Q: The target is a rhodanese-like domain protein from the bacterium Runella, and the binder is a nanobody. What are the two starting chains?

Target: MKNSLFLLGFIFGLGACSSGQKAQTIDAKTFQNLIDTLPDEVVVDVRTGPELVGGVIPQAIHMDYNGPDFEKQIAKLDKNKPVLVYCATGGRSASAGELLLEKGFKKVYNLDGGLNGWRAAGYSTAIVAQ
Starting nanobody: DVQLVESGGGLVQAGGSLRLSCAASGFTFSSSPMYWGRQAPGKGREWVSGIAWDGSLTAYASSVKGRFTISRDNAKNTLYLQMNNLKPEDTALYYCVKEADAGDGDFPDDDDFYYWGQGTQVTVSS

Co-folded model of the target and the binder:
């Protein structure tokens, strides 16, 4: 274990390949504060279409992470603007955040606990036709 | 306890119709969005349709849009799926689905966030 120079060098190389970049995971309070304070941010719901009927975070646009068009959809976004991603529980949006960073997005934030955590913290959602 | 009991499945020829029902109990049905999901043999679970608590908004997977209609009767705590023009690819176990309520705690993944019934089998023969 104390081949730490080798392991640090080896881990440092494999860490970049194996774990990838991770979006900053933030709680609902911080997520709402960023929505309120950031200029030109984009809020992205990465759930499936049927899931949206139960409500979305206001201002969210929809890009199904598991859908065939996700990469085409994110390619249309401005990579210099912050992207706030969420899903039902945070798993899909953590993966979406990794892909966004891989594609050159500068500031990517993942909602901890997803929409479940958002509602548990007392924040509202809206019913919006998609 | 949340209980979701699906019924109405069966064997039907391609081009035929079936109507599925889901009897719901153990929660305030009229305040909950509801969904249909399915699992075809050898495949993962797939979202089919969803409906808002009051019926005002519906959504469908592209593979069923125009053929399937979701509806609900809040007075009877019942969810429905009308399936028309059935195809062999619609063969699956069909599930009624409910998401957890906001106060139910932390859910580390989607498997814990959604309640799925036992399912009703739909078999479409060519």

How does the nanobody sit?

A: Numbering simply runs along each chain; it is not an antibody scheme. The nanobody covers a patch of the target made of helix residues around Gly49–Gly54 and Arg92–Ala120, plus loops holding Thr48, Ala88, Thr89 and Ile127–Ala129. In CDR1, the binder's Pro33 and Tyr35 rest against the 50–54 helix, and framework Trp47 joins them there. CDR2 sends Leu57 to the target's Val53, Ile127 and Ala129. The long CDR3 supplies two charged pairs, Glu99 with Arg119 and Asp110 with Arg92, along with several aromatic side chains. All of this, structures and outcomes alike, is computed: what follows are predicted changes in binding, and nobody has measured them.

Q: Trial 1 makes Phe107Thr/Asp110Thr in CDR3. Phe107 lies against the target's Asn116, while Asp110 hydrogen-bonds to Thr89 and forms a salt bridge with Arg92. How does the pair compare with the starting design?

A: It is predicted to destabilize the complex, so the starting design remains the current lead. Neither threonine keeps a steady contact with the target. Threonine is small and uncharged, so it probably replaces neither the aromatic surface nor the charge facing Arg92. The trial cannot say which loss matters more.

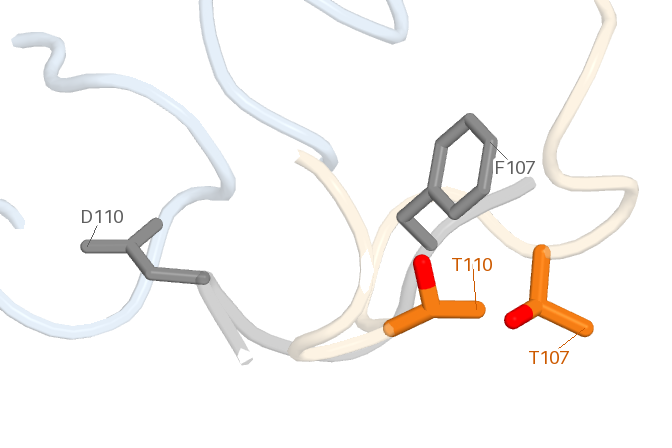
Phe107Thr/Asp110Thr, with the earlier binder laid onto the new pose: old side chains are gray and new ones orange, and no target residue (blue in these views) is close enough to be drawn. These views use one predicted model apiece and draw its polar contacts as dashes; the text follows the consensus of the predictions, so the two can differ.

Q: Trial 2 makes Phe113Tyr. Phe113, also in CDR3, touches Ala88, Thr89 and Asn116 on the target. What does adding a hydroxyl do?

A: The variant is more likely to bind, by the model, and becomes the current lead. Tyr113 keeps the same three neighbors. These contacts alone don't explain the gain, though a ring with a polar edge plausibly suits a spot that mixes nonpolar and polar residues.

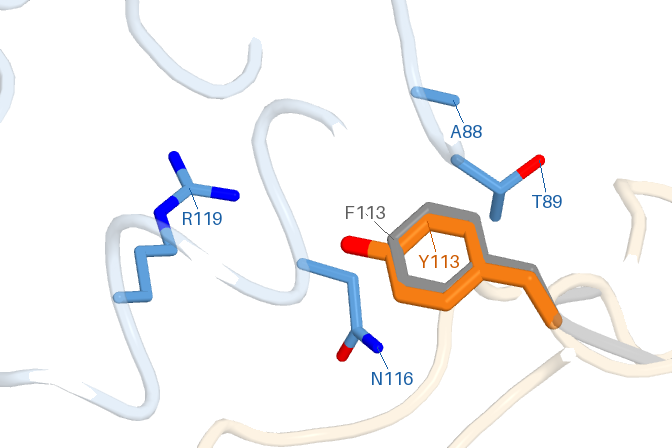
Phe113Tyr beside the target's Ala88, Thr89, Asn116 and Arg119.

Q: Trial 3 makes Asp106Tyr. Asp106 is in CDR3 and only grazes the target's Asn116. Does a large aromatic residue suit this position?

A: It is predicted to stabilize the complex, and the substitution is carried forward. Tyr106 reaches Asp112, Gly113 and Asn116, though each touch is light. The likely benefit is the extra surface of a bigger, uncharged side chain.

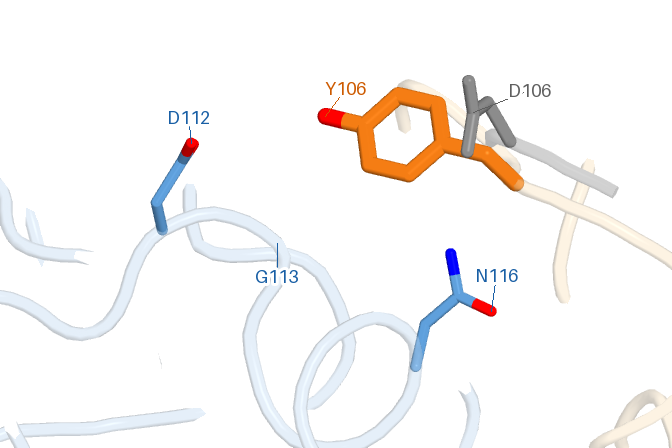
Asp106Tyr beside the target's Asp112, Gly113 and Asn116.

Q: Trial 4 turns to CDR1 with Tyr35Ser. Tyr35 lies along the target's Pro50, Glu51 and Val53. What happens when its ring is removed?

A: The model expects a strong destabilization, and the current lead stays in place. Ser35 just grazes Pro50, and elsewhere the binder's Tyr113 loses a hydrogen bond to Arg119 that it makes in the lead. Serine is probably too small to cover this stretch of helix.

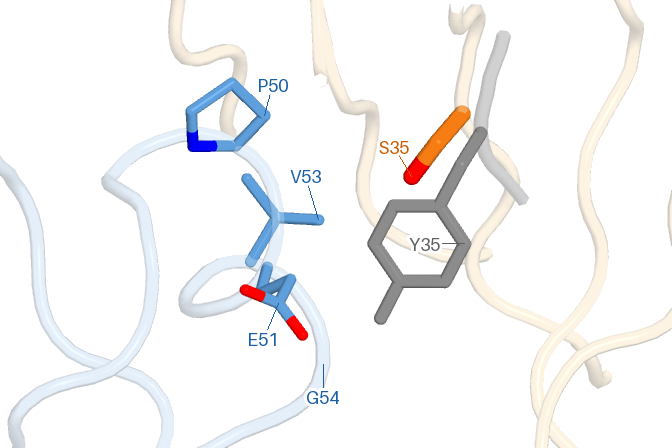
Tyr35Ser beside the target's Pro50, Glu51, Val53 and Gly54.

Q: Trial 5 makes Asp109Gln/Tyr113Leu in CDR3. Asp109 lightly touches Thr89; Tyr113 contacts Ala88, Thr89 and Asn116 and hydrogen-bonds to Arg119. How does this pair fare?

A: Much less likely to bind than the current lead, by the model, so it is dropped. Leu113 keeps the three packing neighbors but loses the hydrogen bond, as a purely nonpolar side chain must. Gln109 still has only a light touch on Thr89. Nearby, Asp110 loses its backbone hydrogen bond to Thr89 and Tyr114 its packing against Ala88, while Leu57 gains Val128. With two edits together, the blame cannot be divided.

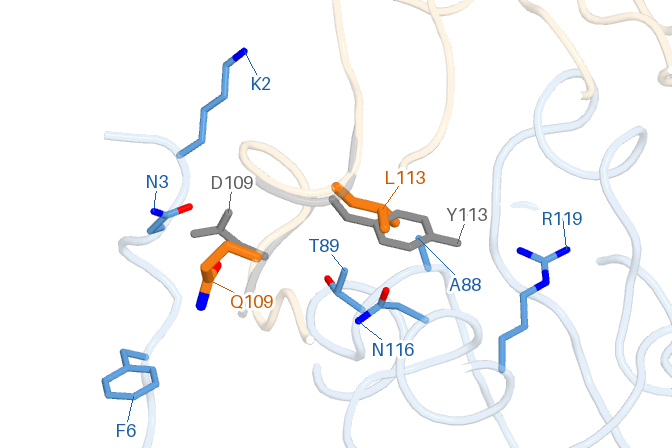
Asp109Gln/Tyr113Leu, with target residues including Ala88, Thr89, Asn116 and Arg119.

Q: Trial 6 makes Ile51Leu/Leu57Phe in CDR2. Ile51 makes slight contact with Val53, and Leu57 nestles against Val53, Ile127 and Ala129. Do these nonpolar swaps help?

A: They are predicted to destabilize the complex, and the current lead is unchanged. Leu51 still makes only slight contact with Val53. Phe57 keeps Val53 but trades Ile127 and Ala129 for Leu52, Val128 and Gln130, while Tyr106 gains contact with Gly117. Perhaps the bulkier ring fits this pocket less well than leucine, but the pairing leaves that open.

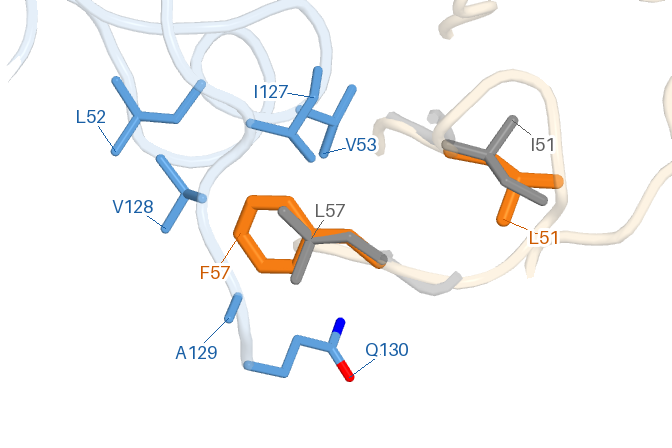
Ile51Leu/Leu57Phe, with target residues including Val53, Ile127, Val128 and Ala129.

Q: Trial 7 makes Asp110Lys. In the current lead, Asp110 has a salt bridge with Arg92 and hydrogen bonds to Thr89 from both side chain and backbone. What does reversing its charge do?

A: The variant is far less likely to bind, by the model, and is not kept. The complex can't be placed with confidence, so there are no new contacts to describe. The probable reason is simple: lysine puts a positive charge where aspartate was paired with the positive Arg92.

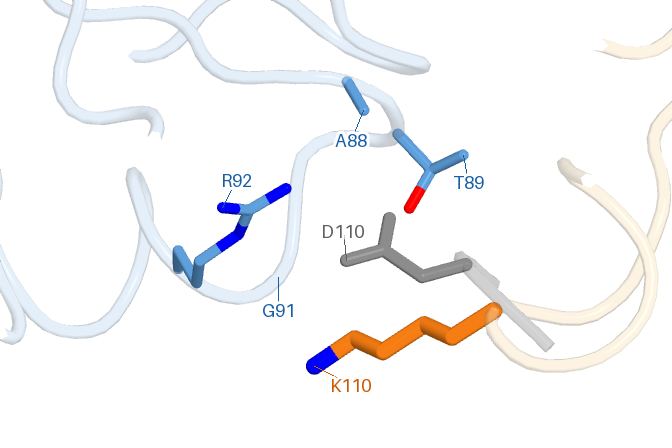
Asp110Lys, laid onto the earlier design's pose, beside the target's Ala88, Thr89, Gly91 and Arg92.

Q: Trial 8 makes Gly50Tyr in CDR2 together with Phe107His in CDR3. Gly50 sits lightly by Pro50 and Val53 of the target; Phe107 packs against Asn116 and hydrogen-bonds to it through its backbone. What is the result?

A: A large predicted destabilization, leaving the current lead as it was. Again the model gives no trustworthy placement. A tyrosine may be too bulky where glycine sits so near the helix, but histidine's more polar ring could also contribute, and the trial doesn't separate them.

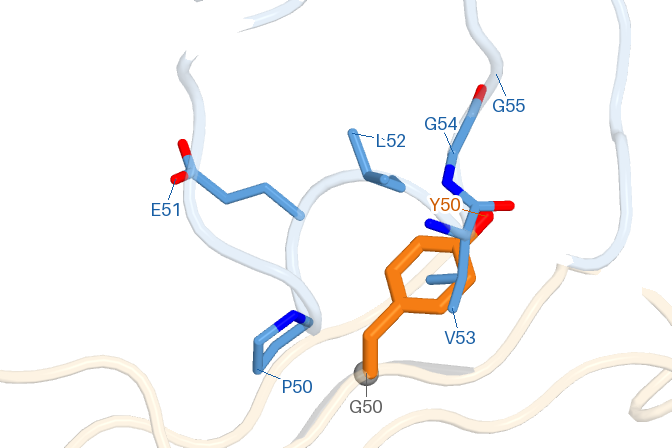
Gly50Tyr, laid onto the earlier design's pose, with target residues including Pro50, Glu51 and Val53.

Q: Trial 9 returns to CDR1 with Tyr35Asn. Tyr35 still covers Pro50, Glu51 and Val53. Can a polar, medium-sized residue stand in?

A: By the model, it is far less likely to bind, and the current lead holds. No reliable pose emerges, so new contacts can't be listed. Asparagine, like serine at this position, lacks an aromatic ring to spread over the helix, which is the likely problem.

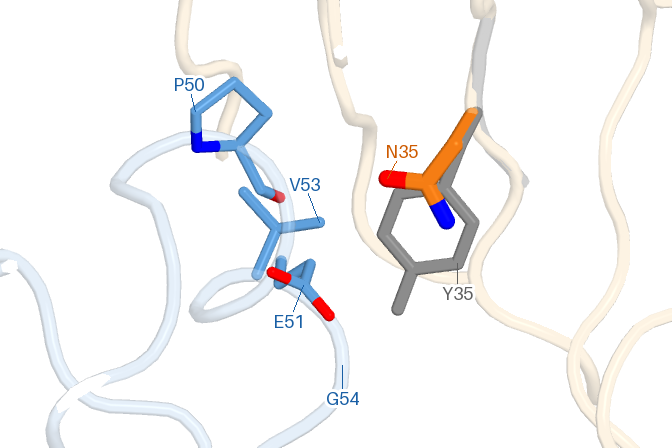
Tyr35Asn, laid onto the earlier design's pose, beside the target's Pro50, Glu51, Val53 and Gly54.

Q: Trial 10 makes Tyr114Thr, late in CDR3. Tyr114 hydrogen-bonds to Glu51 and rests on Ala88. What does threonine do there?

A: It is predicted to destabilize the complex strongly, and the lead does not change. Thr114 has no lasting contact with the target, and Asp110's backbone hydrogen bond to Thr89 disappears too. Tyr106 gains Gly117, which evidently doesn't compensate. Threonine is probably too short to do tyrosine's two jobs.

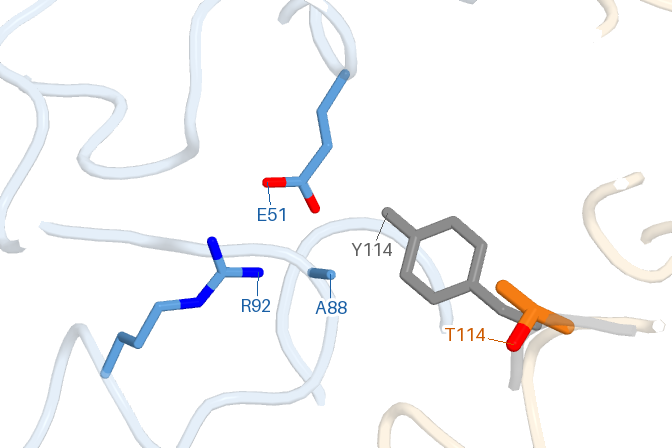
Tyr114Thr beside the target's Glu51, Ala88 and Arg92.

Q: Trial 11 makes Ile51Asp in CDR2, where Ile51 lightly meets the target's Val53. Is a charge tolerated?

A: The substitution is less likely to bind, by the model, so isoleucine stays in the current lead. Asp51 has the same light contact with Val53. The contact list therefore doesn't account for the drop, but a charged group beside a nonpolar valine is a reasonable suspect.

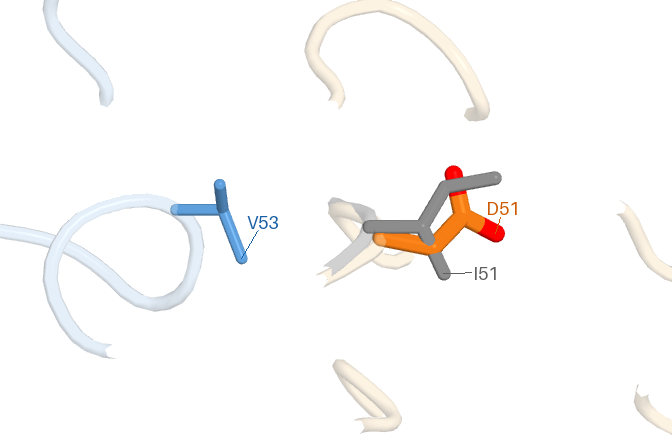
Ile51Asp beside the target's Val53.

Q: Trial 12 makes Ala52Met, also in CDR2. Ala52 has slight contact with Val53 and Ile127. Does a longer nonpolar side chain gain anything?

A: Overall it is predicted to destabilize the complex, and the lead keeps alanine. Met52 does pack against Ile127, and Tyr106 gains Gly117. However, Leu57 loses Ala129 and Tyr113 loses its hydrogen bond to Arg119. The added bulk may be disturbing its neighbors.

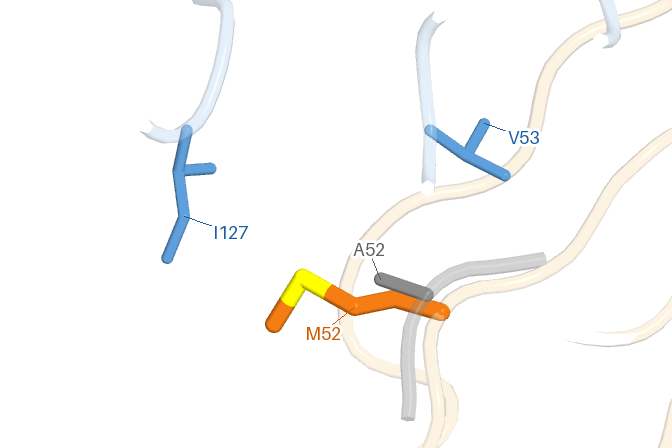
Ala52Met beside the target's Val53 and Ile127.

Q: Trial 13 makes Phe107Ser on its own. Phe107 uses its ring and its backbone to hold Asn116. What does serine leave?

A: Little, and the model puts binding as far less likely; the current lead stands. Ser107 merely skims Asn116, and Asp110's backbone hydrogen bond to Thr89 is lost as well. The small, polar side chain likely gives up too much aromatic surface.

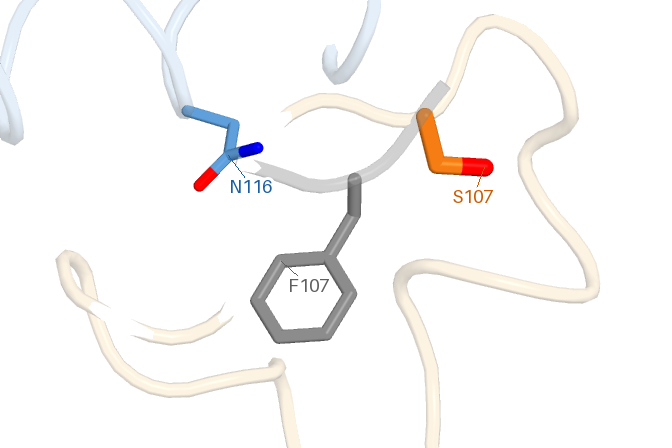
Phe107Ser beside the target's Asn116.

Q: Trial 14 makes Trp53Tyr in CDR2 together with Tyr106Leu in CDR3. Trp53 lightly touches Ile127, and Tyr106 lightly touches Asp112, Gly113 and Asn116. What does this pair do?

A: It is predicted to stabilize the complex and becomes the current lead. Tyr53 now packs against Ile127 and Leu106 against Asn116. Gly105 gains a backbone hydrogen bond to Asn116, although Phe107's ring no longer packs there. Firmer contact from both new side chains may explain the gain, but neither can be credited alone.

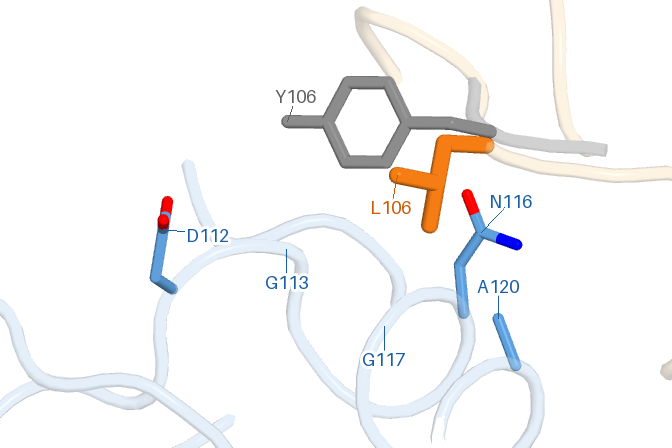
Tyr106Leu, with target residues including Asp112, Gly113, Asn116 and Gly117.

Q: Trial 15 makes Leu106Asn. Leu106 packs against the target's Asn116. Would a polar side chain of similar size do as well?

A: No: it is less likely to bind, by the model, and leucine is retained. Asn106 makes only faint contact with Asn116, Gly117 and Ala120. Its polar side chain probably offers less nonpolar surface for packing.

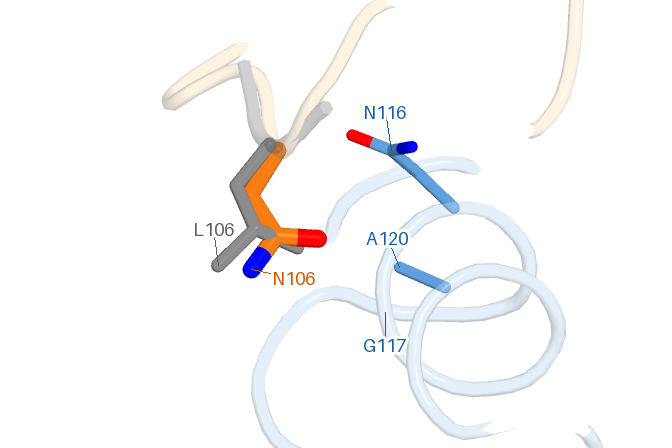
Leu106Asn beside the target's Asn116, Gly117 and Ala120.

Q: Trial 16 makes Glu99Gln in CDR3, where Glu99 forms a salt bridge with Arg119. How much does the charge matter?

A: A great deal, it seems: the substitution is predicted to destabilize the complex strongly and is not adopted. Gln99 only lightly touches Gly54 and Arg119. Glutamine is close to glutamate in size but neutral, so the lost charge pairing is the likely cause.

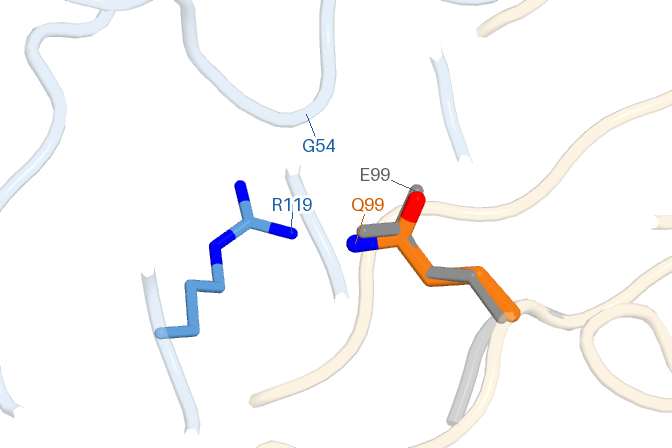
Glu99Gln beside the target's Gly54 and Arg119.

Q: Which design is best overall, then?

A: The lead from trial 14, which differs from the start by Trp53Tyr, Asp106Leu and Phe113Tyr. It is predicted to bind far better than the starting design.

Best design: DVQLVESGGGLVQAGGSLRLSCAASGFTFSSSPMYWGRQAPGKGREWVSGIAYDGSLTAYASSVKGRFTISRDNAKNTLYLQMNNLKPEDTALYYCVKEADAGDGLFPDDDDYYYWGQGTQVTVSS

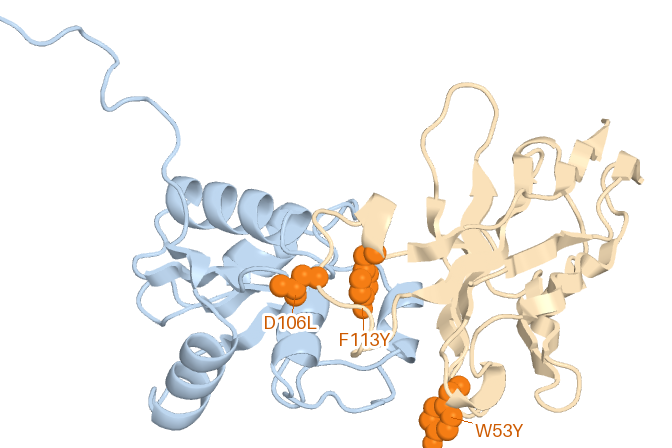
The whole final complex, with the target pale blue, the binder pale orange and the side chains that differ from the start shown as orange spheres.

Q: What does this target want from a binder?

A: The predictions favor negative charges facing its two arginines: Glu99 toward Arg119 and Asp110 toward Arg92. Neutralizing the first or reversing the second costs a lot. They favor tyrosine at 35 to cover the Pro50–Val53 helix, and at 114 to reach Glu51 and Ala88; small or polar replacements do badly at 35, as does threonine at 114. At 113, tyrosine beats phenylalanine, while leucine fails only in company with another edit.

Around Asn116, keep phenylalanine at 107, where serine alone is poor, and a sizeable, largely nonpolar residue at 106. Leucine there beats asparagine, but its edge over tyrosine is unproven because Trp53Tyr came with it. In CDR2, avoid a charge at 51 and extra bulk at 52. Leucine at 57 and glycine at 50 look worth keeping, though their replacements were tried only in pairs.